Interviewer: The target is a bacterial CENP-V/GFA domain-containing protein: MFNAECHCGNVKLAAKEPPPSLTSCDCSICNRMGALWAYYLSESVEIETSHTNFASYSWGEKSIDFHHCTNCGCVTHYTSIQENGDRLTAINARMASPADIDSIPVRRFDGAVSWKYLDDTNA

The starting nanobody, numbered sequentially along its chain, is: QVQLVESGGALVQPGGSLRLSCAASGFTSSNPYMRWYRQAPGKEREWVAGMSSGGSTISYEDSVKGRFTISRDDARNTVYLQMNSLKPEDTAVYYCNVIDIRPYWGQGTQVTVSS

In silico complex, binder last:
Amino acid sequence: MFNAECHCGNVKLAAKEPPPSLTSCDCSICNRMGALWAYYLSESVEIETSHTNFASYSWGEKSIDFHHCTNCGCVTHYTSIQENGDRLTAINARMASPADIDSIPVRRFDGAVSWKYLDDTNA
Amino acid sequence: QVQLVESGGALVQPGGSLRLSCAASGFTSSNPYMRWYRQAPGKEREWVAGMSSGGSTISYEDSVKGRFTISRDDARNTVYLQMNSLKPEDTAVYYCNVIDIRPYWGQGTQVTVSS
Repeated sequence: MFNAECHCGNVKLAAKEPPPSLTSCDCSICNRMGALWAYYLSESVEIETSHTNFASYSWGEKSIDFHHCTNCGCVTHYTSIQENGDRLTAINARMASPADIDSIPVRRFDGAVSWKYLDDTNA
Repeated sequence: QVQLVESGGALVQPGGSLRLSCAASGFTSSNPYMRWYRQAPGKEREWVAGMSSGGSTISYEDSVKGRFTISRDDARNTVYLQMNSLKPEDTAVYYCNVIDIRPYWGQGTQVTVSS
């Protein structure tokens, strides 16, 4: 079980599978957010929120909606729809306890230029 | 390009065993975390087990712990799911999968547990 929440607790996310790795993307929006993404099928993520407690932001040619808590401002997750119809939810693992993510490997993704993982596996 | 091909699905009796295989190709030298999902008729896909290259990260869904074992043969670029003590509720199409920024799926292999 993997649990994450915004700082004020209004947006809570849970997945049964622990994240096997985290993605650090260097595109302009992800870099500014400082997020570490854990990817799931959306049907595998439970989201609990007080009513109207988060909003979304879409950017560029938009296939991705970033969600944040309207009270504390934390970016909790993003959602996307894949070409094959799958819906993905990327949980921002910074919303989890540091102890829960300290041992999870971080993979770097070059979102700014090549759109590829930088698979230097010595990390 | 990435391809994932499952095999080994069969009809077995309750209490029986099967070993599923997922042959992978098109991966770079880094190998992402590989998963097994299953989908029973009329239900959503559910995660079953996952394993990283080299076996450093292994995880199981609670209902299969102690009955299913995931393993990996890096020389064959293949991930296995050993399923023991099979129950009728294990009946499903089993999929091999990688989910990072985008998902990769195999075609699935049917497991049926019935007398």

Designer: Every structure and outcome here is a computed prediction, not a laboratory measurement.

Interviewer: In what direction, if any, would Y33->W + I101->P + P103->V move binding?

Designer: Downward, the prediction says. In the binder's CDR1, W33 spreads from target P20 across E17 to P19. In CDR3, V103 gains target L41 and a backbone hydrogen bond to Q82, but leaves L88. P101 keeps the aromatic contacts but, lacking an amide hydrogen, loses the backbone bond to target Y117. No single substitution can be blamed, and the start remains the baseline.

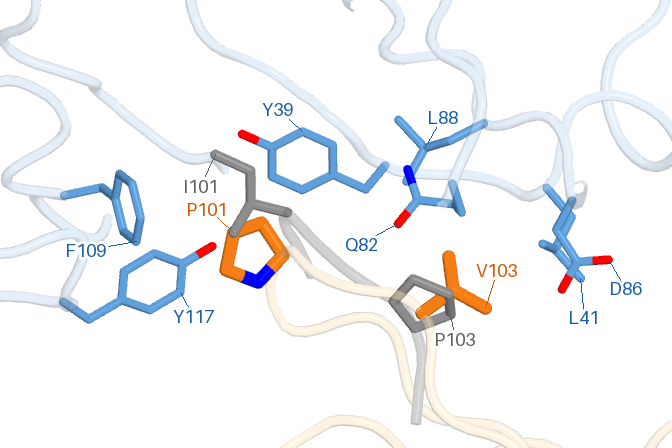
I101->P and P103->V near target Y39, L41, Q82 and Y117, with old side chains gray, new ones orange and target residues blue. In every panel, a dashed line is a polar contact in that particular model; a bond that most other predictions lack is treated as absent in the text.

Interviewer: Would P103->G alone strengthen the binder's grip?

Designer: No, the predicted grip is far weaker, and no reliable bound arrangement emerges. The proline rests against target Q82 and L88. Glycine removes that packing and frees the backbone, and either could unsettle CDR3.

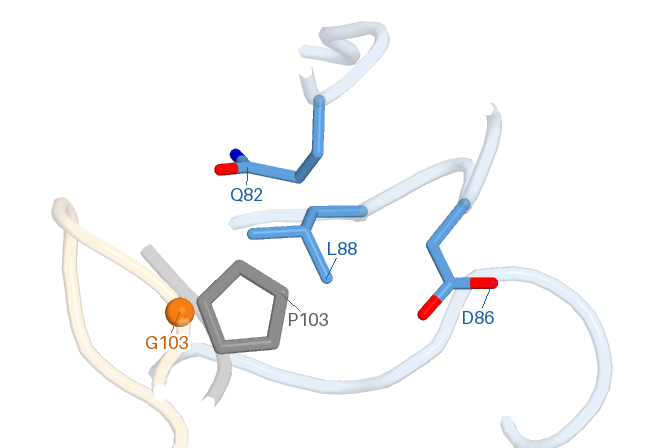
P103->G beside target Q82, D86 and L88.

Interviewer: Does S30->L + P32->R + R102->G give the target a stronger partner than the baseline?

Designer: No, a much weaker one is predicted, with no dependable placement. Binder S30 only grazes target D119, P32 makes no lasting contact, and R102 brushes Q82, L88 and W115. So little contact is at stake that I suspect altered loop shapes, through losing a proline and adding a glycine.

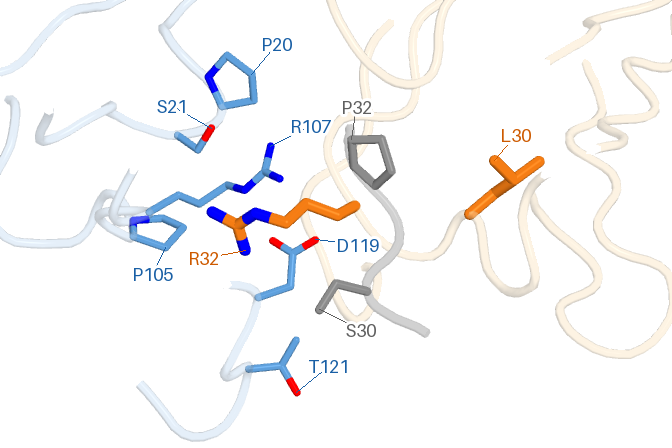
P32->R and S30->L overlaid on the baseline pose, near target P20, R107 and D119.

Interviewer: Suppose S30->G + Y33->F + D100->Y were introduced. What would happen?

Designer: Binding would probably weaken sharply, as the model cannot settle on a complex. In the baseline, binder D100 forms a salt bridge with target R107, which tyrosine cannot reproduce. That may matter, but both CDR1 positions change too.

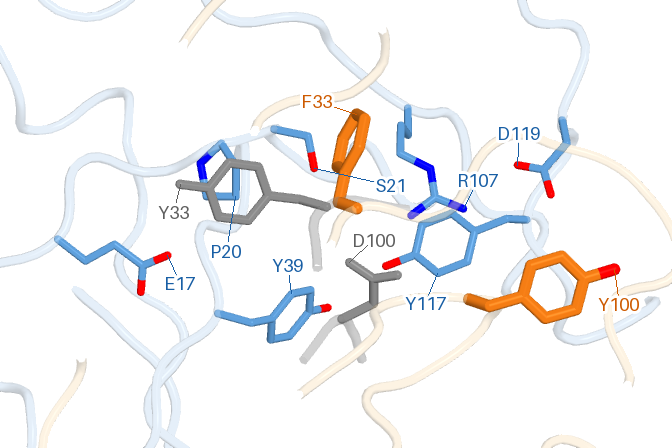
D100->Y and Y33->F superimposed on the baseline pose, with target P20, R107 and Y117.

Interviewer: With only Y33->F, is binding tightened or loosened?

Designer: Loosened, by the look of the prediction. The ring still meets target P20 and adds S21 and R107, while binder R35 and W47 gain hydrogen bonds. The contacts don't explain the decline, but the missing hydroxyl is the only chemical difference, so it appears useful.

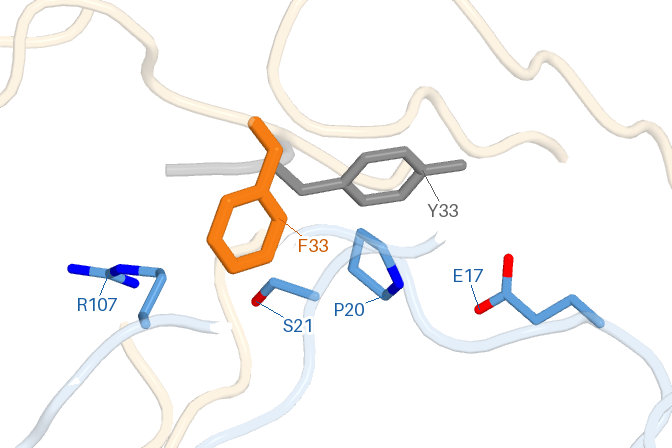
Y33->F among target E17, P20, S21 and R107.

Interviewer: Which way would T28->N + Y33->W + D100->M move binding?

Designer: Downward, as modelled. Binder T28, in CDR1, hydrogen-bonds to target D119, whereas asparagine only skims D120 to N122. M100 stays against target Y117 but gives up the salt bridge to R107. W33's added contacts with target S21 and R107 apparently don't compensate for those polar losses.

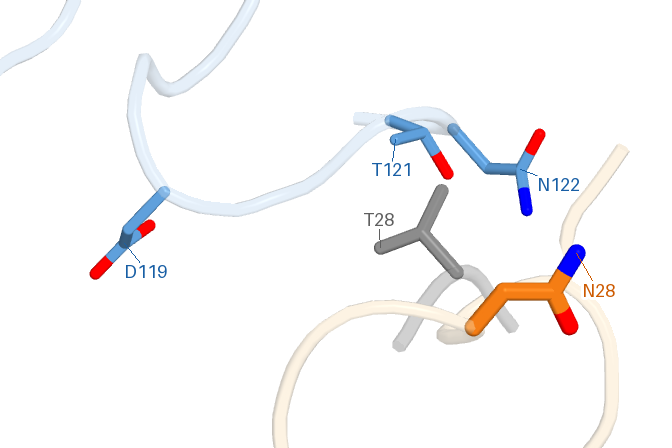
T28->N near target D119, T121 and N122.

Interviewer: Would P103->V by itself strengthen the grip?

Designer: Yes, predicted binding strengthens, and this mutant becomes the baseline. Valine keeps target Q82 and L88 and also reaches L41, a natural match for its nonpolar side chain. Unlike proline, it has a backbone amide hydrogen, and a backbone bond to Q82 appears. The first mutant evidently concealed a helpful substitution.

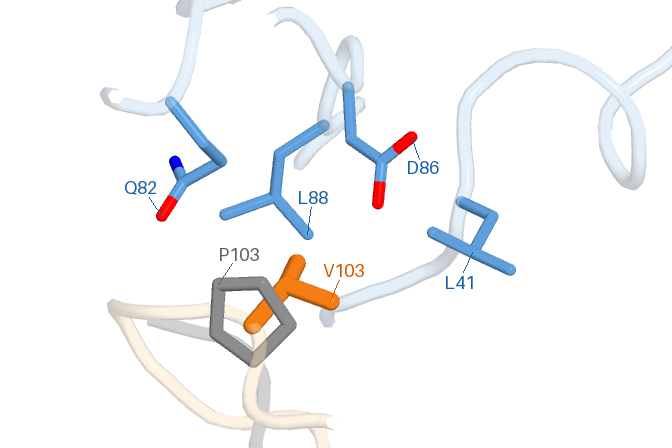
P103->V with target L41, Q82, D86 and L88.

Interviewer: Does adding R102->L make a stronger partner?

Designer: No, an equivalent one in the prediction, so the baseline keeps arginine. Both side chains lie against target W115. This suggests that the contact relies on their hydrocarbon portions and that the charge is dispensable.

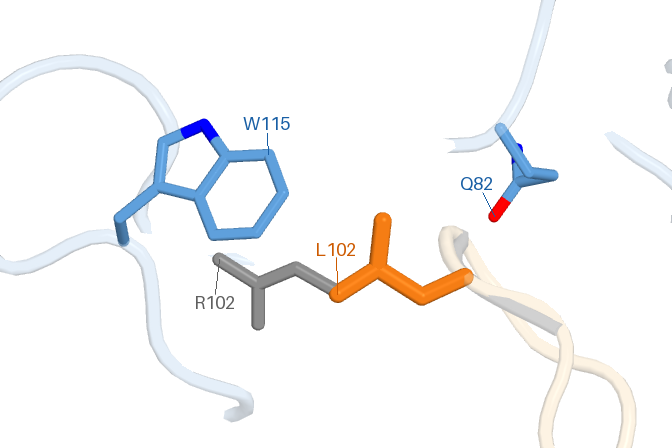
R102->L beside target Q82 and W115.

Interviewer: Suppose the binder carried Y33->W + S56->G + I101->P. What then?

Designer: Binding would probably be much weaker. In this baseline, binder Y33 hydrogen-bonds to target E17, and tryptophan trades that bond for broader packing. P101 loses both target W115 and the backbone bond to Y117. Position 56, in CDR2, has no regular contact either way, so the other substitutions are likelier causes.

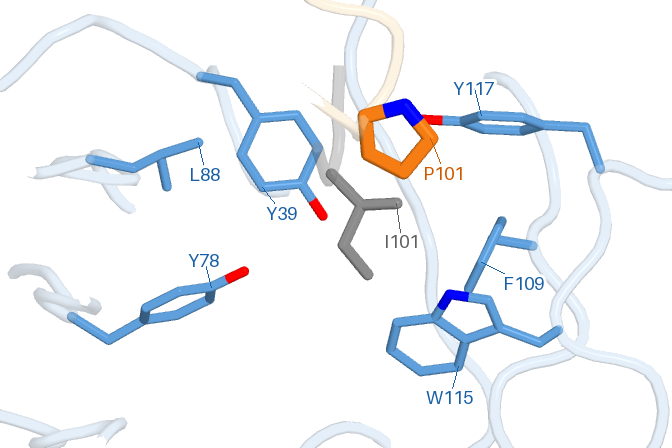
I101->P amid target Y39, F109, W115 and Y117.

Interviewer: With Y33->N + R35->K + D100->R, is binding tightened or loosened?

Designer: Greatly loosened, according to the model. Binder N33 hydrogen-bonds to target S21 instead of E17, while K35 preserves arginine's salt bridge to E17. R100 pairs with target D120 but also brings positive charge close to R107. That repulsion plausibly contributes, and new contacts near the target's C-terminus don't rescue the mutant.

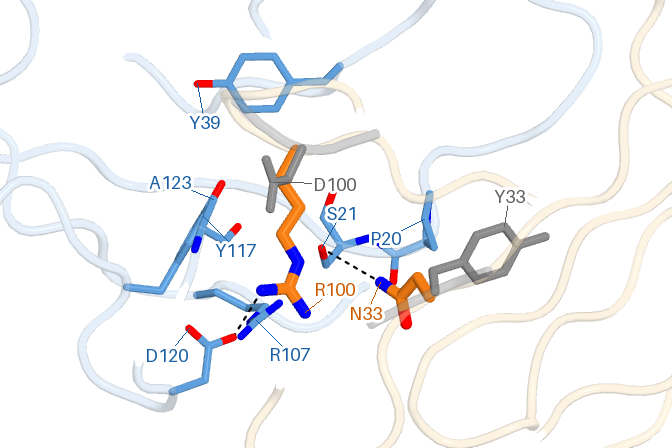
D100->R and Y33->N with target P20, S21, R107 and D120.

Interviewer: In what direction would Y33->F + S56->T + S59->A move binding?

Designer: Downward, in the prediction. Binder F33 keeps target P20 but cannot hydrogen-bond to E17. In CDR2, position 56 still has no stable contact, and A59 loses serine's faint touch on E17. The result agrees with the earlier cost of removing the tyrosine hydroxyl.

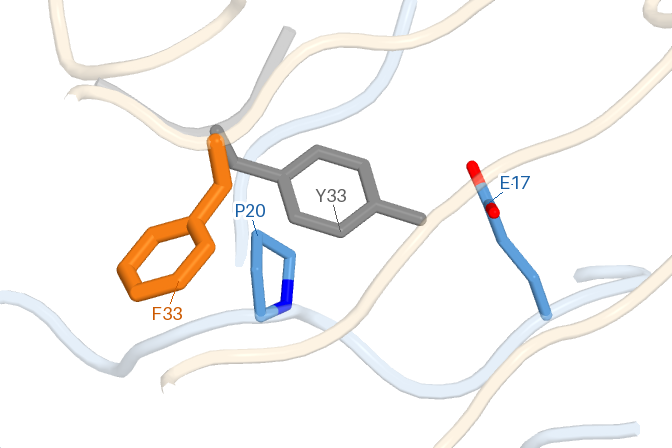
Y33->F next to target E17 and P20.

Interviewer: Would S52->G + I101->L + V103->I strengthen the grip?

Designer: Yes, it is predicted to, and all three enter the baseline. Binder L101 keeps target Y39, F109, W115 and Y117, though the backbone bond to Y117 goes, so that bond seems expendable. I103 retains valine's contacts with an extra carbon. Position 52 has no steady contact, but binder R35, R45 and T57 gain packing on target E17, L41 and P20, respectively. A snugger overall fit is plausible, without any one substitution earning the credit.

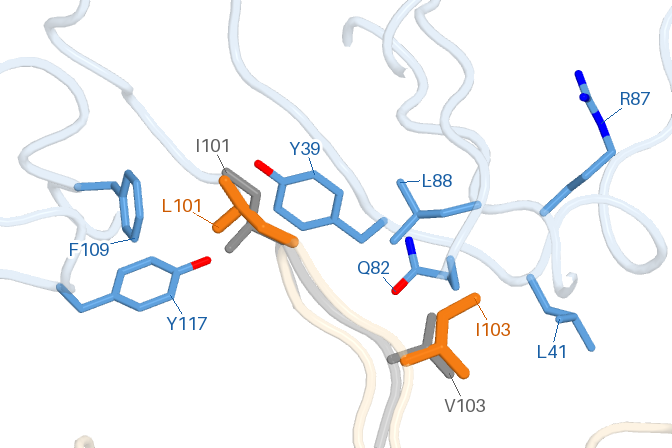
I101->L and V103->I with target Y39, L41, Q82, L88 and F109.

Interviewer: Does I58->T + L101->I + I103->A offer the target a stronger partner?

Designer: No, a weaker one, as computed. Binder I101 restores the backbone bond to target Y117, and Y33 regains its bond to E17. However, A103 no longer reaches target L41, and the packing just gained by R35, R45 and T57 disappears. Position 58 makes no sustained contact. I infer that packing outweighs the recovered bonds here.

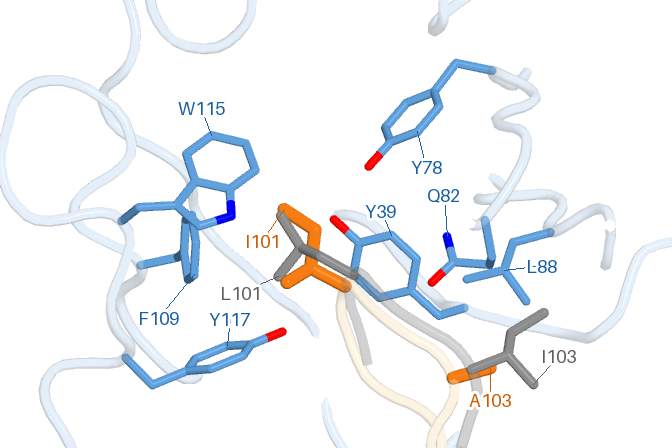
L101->I and I103->A near target Y39, Q82, L88 and Y117.

Interviewer: Suppose Y33->R were the only substitution. What would happen?

Designer: Binding would probably fall steeply, and the model finds no convincing way to dock the binder. Although target E17 is nearby, a flexible, charged chain seems a poor replacement for a ring resting on P20. Repulsion from binder R35 or target R107 could also contribute.

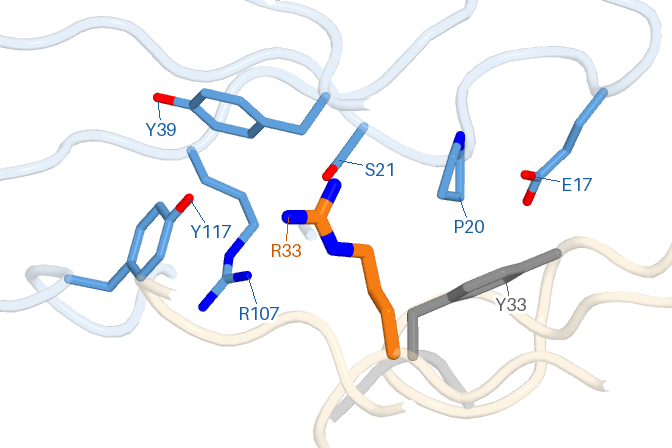
Y33->R laid onto the baseline pose, near target E17, P20 and R107.

Interviewer: With P32->I + I99->M + R102->L, is binding tightened or loosened?

Designer: Tightened, by the look of the model, and this becomes the baseline. In CDR3, I99 touches target Y39 and Y40, while the longer, more flexible methionine also reaches L41 and L88. Binder W47 gains target P18, and D100 gains Y39. L102 stays on target W115, and position 32 still lacks a lasting contact. M99 is an appealing explanation, since R102->L was neutral earlier, but it is never tested alone.

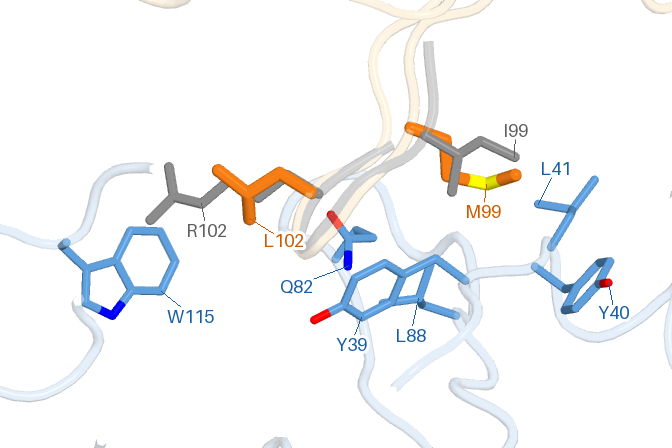
I99->M and R102->L with target Y39, Y40, L41, L88 and W115.

Interviewer: Which way would S29->I + T57->I + I103->V move binding?

Designer: Far downward, the model says. Isoleucine at binder position 29 forfeits serine's hydrogen bond to target D120, and V103 loses L41. Although I57 adds target P105, binder W47 loses its packing on K16 and P18, and S59 leaves P18. The damage appears spread across the interface.

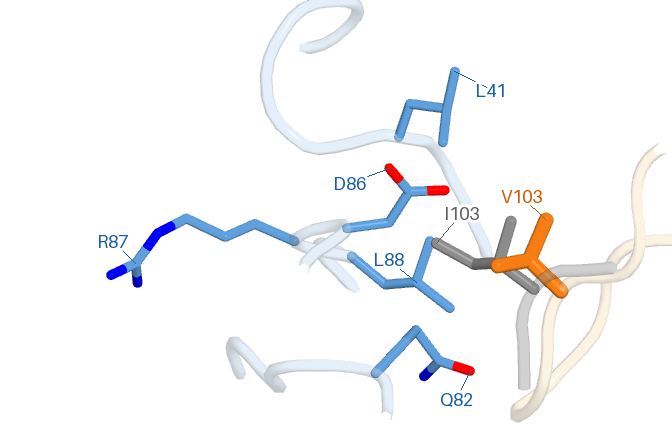
I103->V beside target L41, Q82 and L88.

Interviewer: Would D100->Y + L102->Q + I103->V strengthen the grip?

Designer: No, the predicted grip weakens greatly, leaving no trustworthy pose. Binder D100 sits against target Y39 and Y117, where tyrosine may be too bulky. Glutamine puts a polar group by target W115, and valine trims the side chain facing L41. Their effects can't be separated.

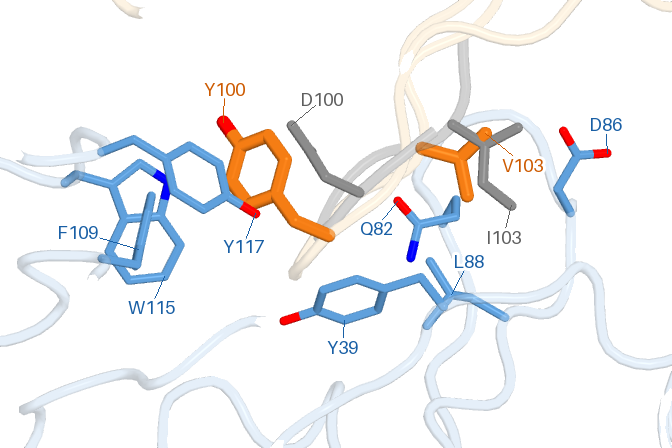
I103->V and D100->Y with target Y39, Q82, L88 and Y117.

Interviewer: Does S30->D + R35->K + L102->P make a stronger partner?

Designer: No, a far weaker one is expected, and its placement is uncertain. Binder D30 would put negative charge near target D120, and proline could distort CDR3 where leucine meets W115. Lysine at 35 kept the salt bridge to target E17 in an earlier mutant, so losing that pairing is not an obvious explanation.

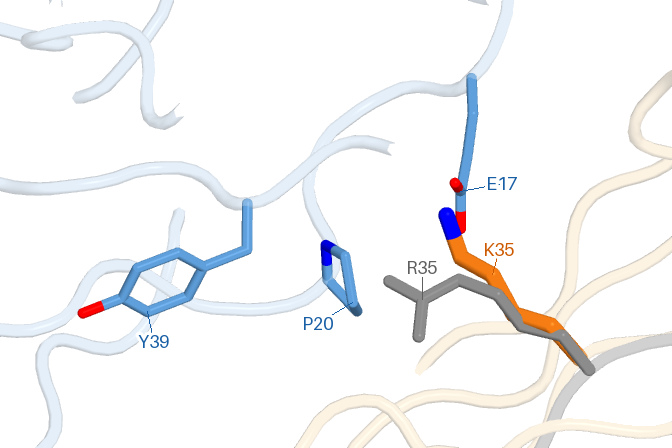
R35->K overlaid on the baseline pose, near target E17, P20 and Y39.

Interviewer: Which design comes out best overall?

Designer: The one carrying P32->I + S52->G + I99->M + I101->L + R102->L + P103->I. It has a confidently modelled interface and is predicted to bind far better than the start. Its sequence is: QVQLVESGGALVQPGGSLRLSCAASGFTSSNIYMRWYRQAPGKEREWVAGMGSGGSTISYEDSVKGRFTISRDDARNTVYLQMNSLKPEDTAVYYCNVMDLLIYWGQGTQVTVSS

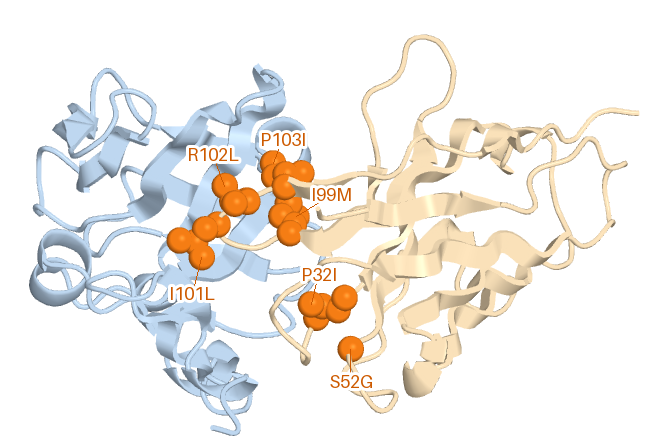
The final complex, with the target pale blue, the binder pale orange and side chains that differ from the start as orange spheres.

Interviewer: What does this target want from a binder?

Designer: The predictions favor a largely nonpolar CDR3 against the target's strands. That means methionine at 99 reaching target Y39, Y40, L41 and L88, and leucine at 101 among Y39, F109, W115 and Y117. Position 102 accepts leucine or arginine against W115. The clearest evidence is at 103, where a branched hydrophobic residue can meet target L41 and L88 while its backbone bonds to Q82.

Around that core, they favor keeping binder Y33 on target P20, R35 paired with E17, S29 bonded to D120 and aspartate at 100, though only position 33 is tested alone. Framework residues Y37, R45 and W105 also pack on target L41, with R45 bridging to E43 and D86, and W47 covers K16 to P18. None of those is varied.

They disfavor glycine at 103 and replacing Y33, even with phenylalanine. Proline at 101 or 102, alanine at 103 and positive charge near target R107 are also suspect, on evidence from combined substitutions only. Extra contacts alone do not guarantee better predicted binding.